Mutations in a nanobody designed against an HTH merR-type domain-containing protein

The target is an HTH merR-type domain-containing protein from Hyphomicrobiales.

Target sequence: MQFTPGQLRETVGISVETYRHWKRVLPPFADRQGYVAGFSIGDLVAARVLRCLTETFGVRAGHLSELSVAIVRLCNASPWAKLIDRDVVIAPEAQTCRMVGHGTESVRDKPIIICPMSPLMMELGSALKGLLPASEQQQFQFPPVEFSDVRRRAGRSS

Starting nanobody, numbered sequentially along the chain: QVQLVESGGGLVQTGGSLRLSCAASGRTLIPEAMGWFRQAPGKEREFVSSIFWKGDRAFYANSVKGRFTISRDNAKNTVYLQMNSLKAEDTAVYYCAAIFPERDDGEEEILKFYWGQGTQVTVSS

Modelled complex:
């Protein structure tokens, strides 16, 4: 399944200006043609991680050029279900990027960035509901979500 | 341990050409990607060009497209940057960068970044 640049911007939550900047400075986004679909689900996951690094951690996009290659590689290495219980760990002084089991990074003698995948992927999965057939949406819901079933949750109405 | 050694920098007039080289030495691992960054005095380091070892795909910053060409020599783990039609704005220290996979005993993939010491490129009129 592949996504257009517009679908990527909408689901990941970045502006057209941000996307154009990423095309200039991030190799995985360069040479993408027009409005043609070409992004994988792993690319969307990676883009959401990159948004977290720029918006939450304040990292300039121009400083993410090689790291973006690594993040795209790691987010495409496993299916959606296996990514949700992982953390992306970036160790600038060690010059490494890793995908590790959630909460398993424990001993630190140097500054690191830990980006838990679960909240990012839950947000991404929610955004994808409007773009995909219902049969494909099951793979993006962990755990099951109750929206409108008041019989199963106190205080809910719908 | 991987070391990146740049060469080919120097002084050149506007409109001239230079060819940078960067050789990766040390371990026998195949890189994931290699590329070039540059930093002008008082400015932040910026991406110039990169090439993936799979598929020969090359990427360029907009400011250098059509003037610079990146290439590689797989046998030597070496990347080259052919810089043509040089402008004063191209004056910078050029750094080689590389990404190598590191395999551990587990199923985790570890990607490690390496940087060269840099080579000076000066474009004067």

Every structure and outcome described here comes from computational prediction, not from measurement.

The K112A variant is inferior by the score to the starting design. Binder Lys112, in CDR3, lies against Thr96 on a target strand, and with alanine there the complex has no reliable predicted pose. A methyl group is probably too short to replace the lysine's contact.

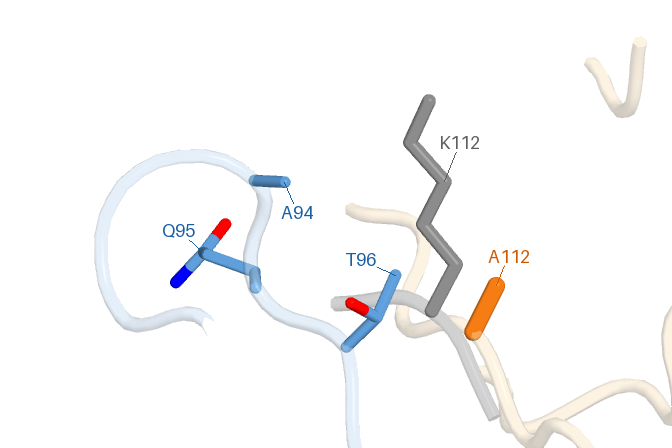
K112A near target Ala94, Gln95 and Thr96, with the old side chain in gray, the new one in orange and target residues in blue. Dashes in these pictures mark polar contacts in a single prediction; some don't hold up in repeat predictions, and the text doesn't count them.

With K112S, the modelled interface deteriorates. Serine restores some polarity but little reach toward target Thr96, and the binder's placement is again uncertain. A small hydroxyl side chain appears to be no substitute for lysine's length or charge.

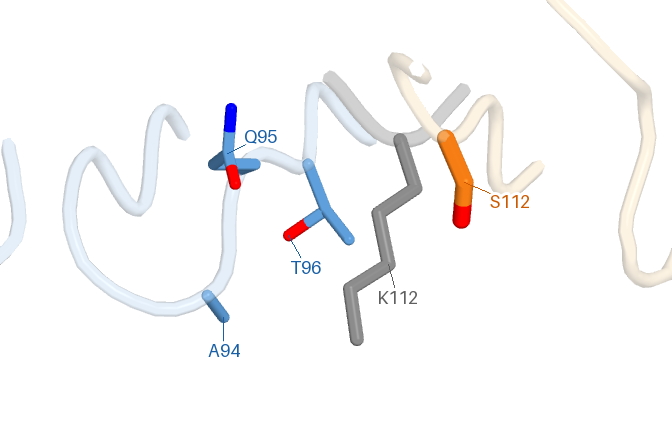
K112S beside target Ala94, Gln95 and Thr96.

L111R is inferior by the score. In the parent sequence, Leu111 of CDR3 rests against the target's helical residues Ala70, Arg73 and Leu74, while its backbone hydrogen-bonds to that of target Cys97. The variant yields no dependable pose, plausibly because it brings a positive charge into a largely nonpolar site next to Arg73.

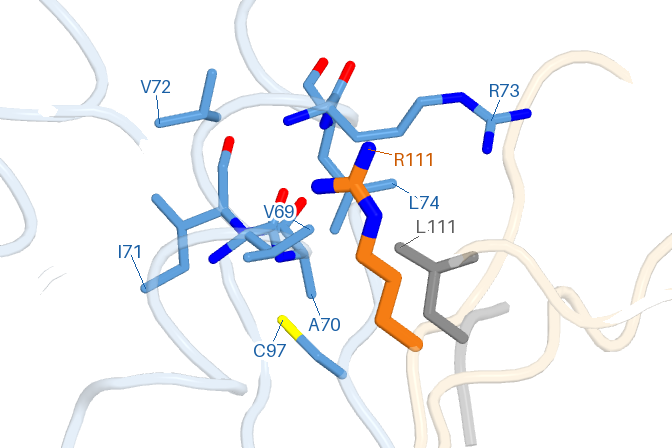
L111R overlaid on the parent's pose, with target residues Val69 through Leu74 and Cys97.

The modelled interface deteriorates with F59Y. Binder Phe59, in CDR2, touches Asp31 in a target loop, whereas the tyrosine variant cannot be placed with confidence. The site may tolerate extra bulk or polarity poorly, although the contacts do not show why one hydroxyl matters so much.

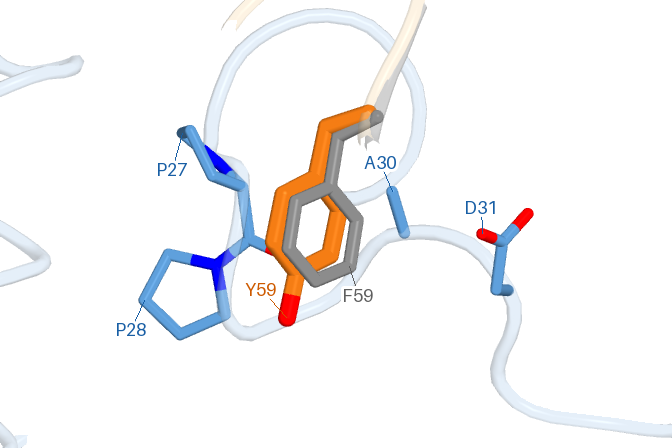
F59Y overlaid on the parent's pose, with target Pro27, Pro28, Ala30 and Asp31.

I110V is superior by the score and becomes the parent sequence. Like the isoleucine, Val110 in CDR3 lies against Thr96 and Arg98 on the target strand, and the backbone of binder Gly106 gains a hydrogen bond to target Arg86. Valine keeps the beta-branched shape that suits an extended backbone, and losing one carbon may let the loop settle more comfortably.

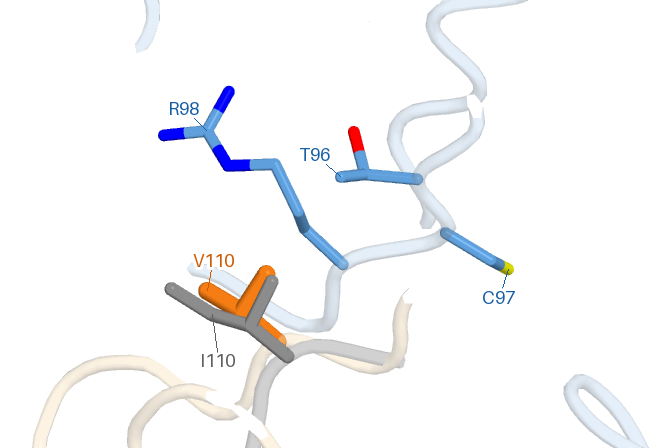
I110V against target Thr96, Cys97 and Arg98.

For E108F, the modelled interface deteriorates. In the current parent, Glu108 of CDR3 forms a salt bridge with target Arg98 and touches Val100, but phenylalanine finds no stable partner. The backbones of binder Gly106 and Glu107 lose their hydrogen bonds to target Arg86, and binder Leu111 loses contact with Arg73. A new contact between binder Phe59 and target Pro28 does not compensate, suggesting that the acid helps hold the loop against the target's arginines.

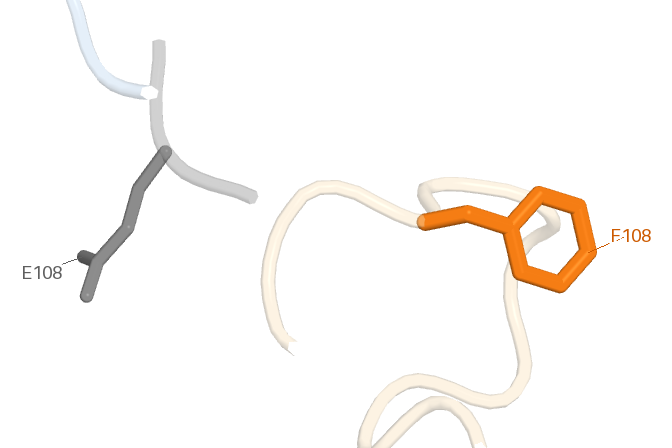
E108F with the parent binder overlaid on the variant's pose, where no target residue is near enough to be drawn.

K112H is inferior by the score. Histidine preserves the contact with target Thr96, but the hydrogen bond from binder Gly106 to target Arg86 and the salt bridge from binder Glu108 to target Arg98 both disappear. Taken with the alanine and serine variants, this suggests that touching Thr96 is not enough, and that lysine's flexibility or charge also supports the loop.

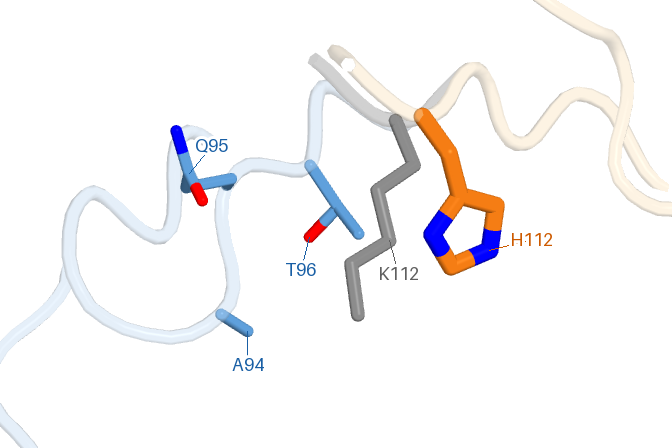
K112H beside target Ala94, Gln95 and Thr96.

L111S makes the modelled interface deteriorate sharply. The leucine's contacts with target Ala70, Arg73 and Leu74 give way to a complex with no trustworthy pose. Serine is small and polar, so it would probably leave this hydrophobic site unfilled.

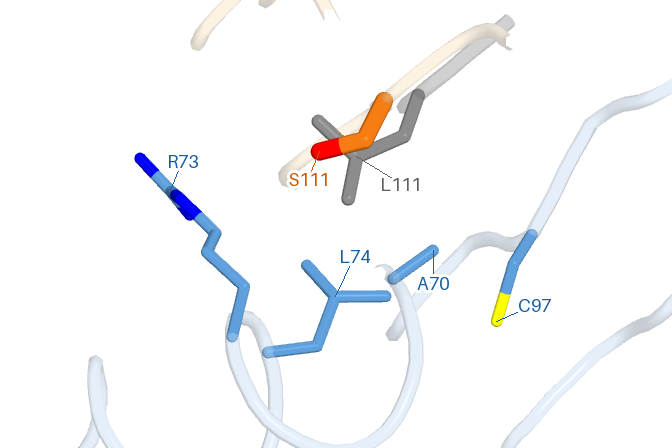
L111S with target Ala70, Arg73, Leu74 and Cys97.

The modelled interface improves with E109L, which is carried forward. At this CDR3 position, glutamate and leucine both touch target Leu74 and make a backbone hydrogen bond with target Met99. Leucine is the more natural partner for these nonpolar residues, and that match may outweigh the loss of the bond between binder Gly106 and target Arg86.

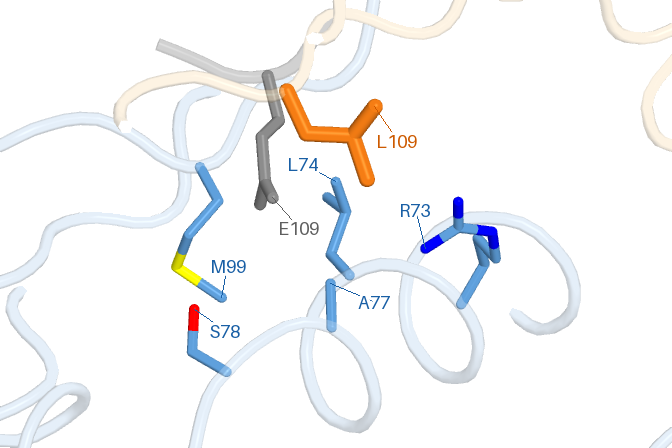
E109L among target Arg73, Leu74, Ala77, Ser78 and Met99.

F52D is inferior by the score. Phe52, in CDR2, covers Val69 on the target helix, and aspartate trades that contact for a salt bridge with target Arg73. Burying the valine under an aromatic ring appears to be worth more than the new charge pair.

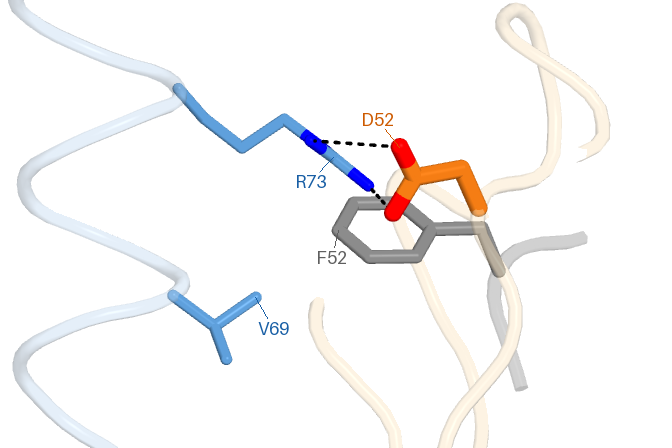
F52D near target Val69 and Arg73.

The L111Q variant is far inferior by the score. Glutamine is close to leucine in size, yet no credible pose remains in place of the contacts with target Ala70, Arg73 and Leu74. With arginine and serine also disfavored, the likely requirement is nonpolar character as well as volume.

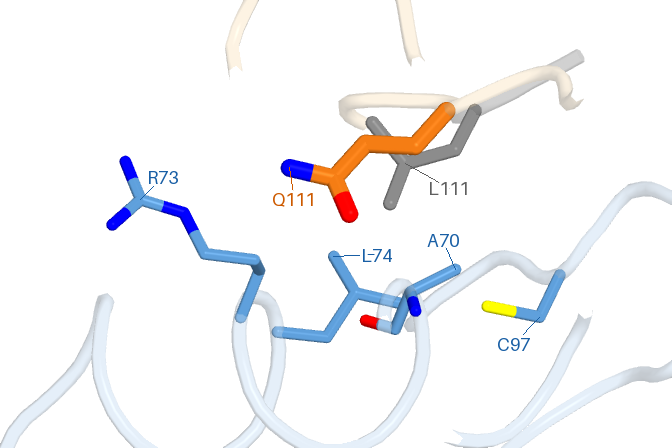
L111Q with target Ala70, Arg73, Leu74 and Cys97.

With E108W, the modelled interface deteriorates greatly. Tryptophan still touches target Val100 but cannot form the glutamate's salt bridge with target Arg98. Both aromatic replacements therefore fare worse, consistent with a preference for negative charge over hydrophobic bulk here.

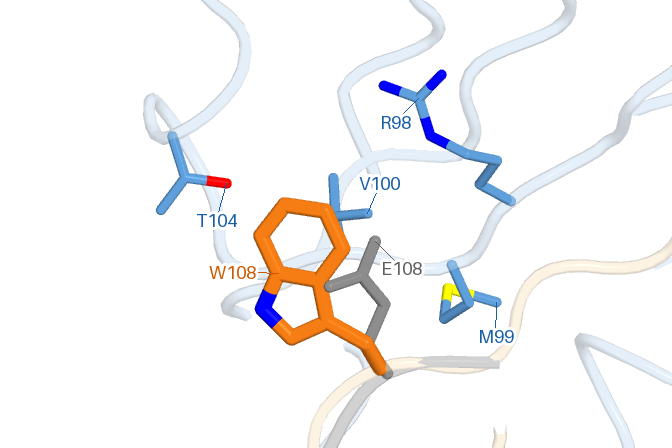
E108W near target Arg98, Met99, Val100 and Thr104.

F59V is superior by the score, and this variant becomes the parent sequence. Binder Phe59 by now lies against target Pro27 and Ala30, and valine keeps both contacts. Nearby, binder Arg57 gains a hydrogen bond to the backbone of target Pro28. A compact nonpolar side chain may let CDR2 approach more closely, which would also fit the poorer result with the larger tyrosine.

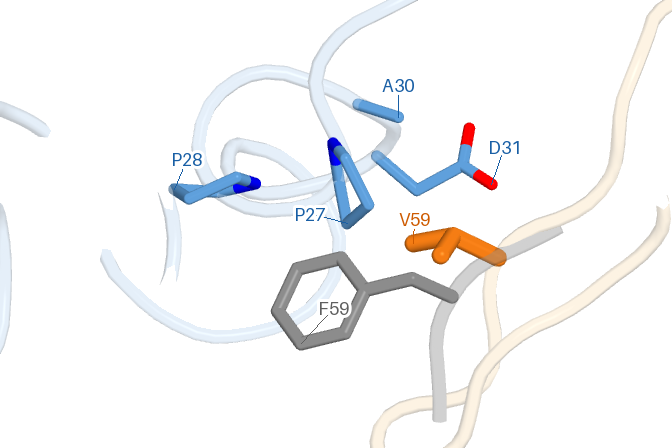
F59V beside target Pro27, Pro28, Ala30 and Asp31.

With D56G+L111M, the modelled interface improves, and both mutations are retained. Position 56, in CDR2, has no persistent target contact as either aspartate or glycine. Met111 keeps the leucine's contacts with target Ala70, Arg73 and Leu74 and its backbone bond to Cys97, and now packs against Cys97 as well. Binder Glu108 gains a salt bridge with target Arg86 but leaves Val100, while the hydrogen bonds from binder Arg57 to target Pro28 and from binder Leu109 to target Met99 are lost. The flexible, nonpolar methionine may fill the site more fully, but neither mutation is tested alone, so the gain cannot be assigned to either.

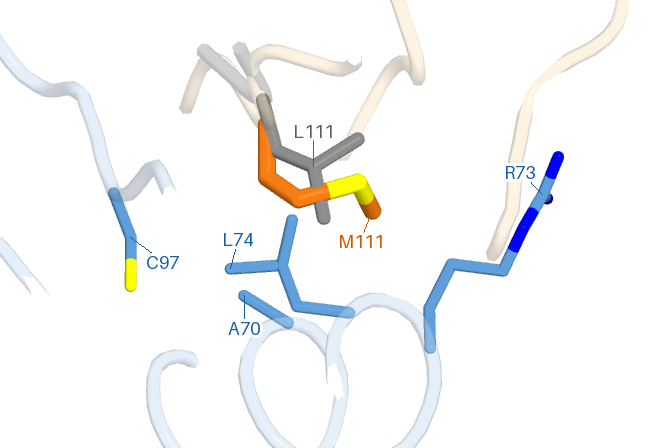
L111M with target Ala70, Arg73, Leu74 and Cys97.

F113E is far inferior by the score. Phe113, in CDR3, sits between the target's helix (Glu66, Leu67, Ala70) and strand (Gln95, Thr96, Cys97), with a backbone hydrogen bond to Gln95. Glutamate leaves the binder without a well-defined pose, probably because it removes the ring from this groove and places a negative charge near target Glu66.

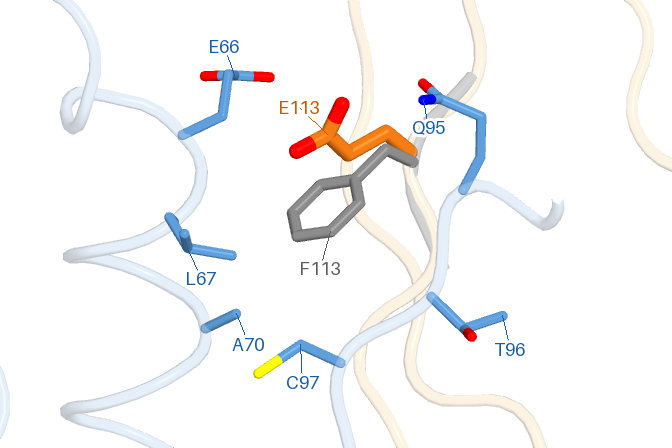
F113E overlaid on the parent's pose, with target Glu66, Leu67, Ala70, Gln95, Thr96 and Cys97.

The best design carries D56G+F59V+E109L+I110V+L111M. It is far superior to the starting design by the score, and its interface is predicted with confidence.

Final sequence: QVQLVESGGGLVQTGGSLRLSCAASGRTLIPEAMGWFRQAPGKEREFVSSIFWKGGRAVYANSVKGRFTISRDNAKNTVYLQMNSLKAEDTAVYYCAAIFPERDDGEELVMKFYWGQGTQVTVSS

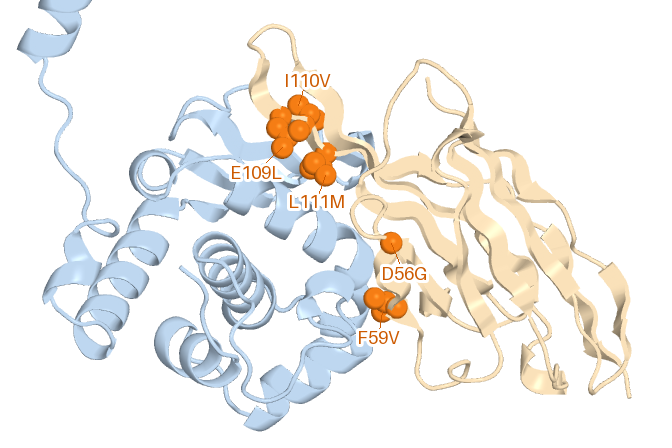
The final complex, with the target in pale blue, the binder in pale orange and the side chains that differ from the start as orange spheres.

The predictions favor a binder whose CDR3 pairs its backbone with target Gln95 and Cys97 while filling the space between that strand and the neighboring helix. Binder positions 111 and 113 anchor this arrangement, with a sizeable nonpolar residue such as methionine or leucine at 111 and phenylalanine at 113. Around them, the preferred residues are leucine at 109 against target Leu74, valine at 110 and lysine at 112 along the strand, and glutamate at 108 within reach of target Arg86 or Arg98.

In CDR2, the models favor phenylalanine at 52 over target Val69 and a compact valine at 59 against target Pro27 and Ala30. The final model also has a salt bridge from binder Glu32 to target Arg73, and contacts from framework Phe37, Phe47 and Trp115, although no variant tests these. The changes predicted to weaken the interface, and so to be avoided, are polar or charged residues at 111, acids at 52 or 113, aromatics at 108, tyrosine at 59 and shorter replacements for Lys112.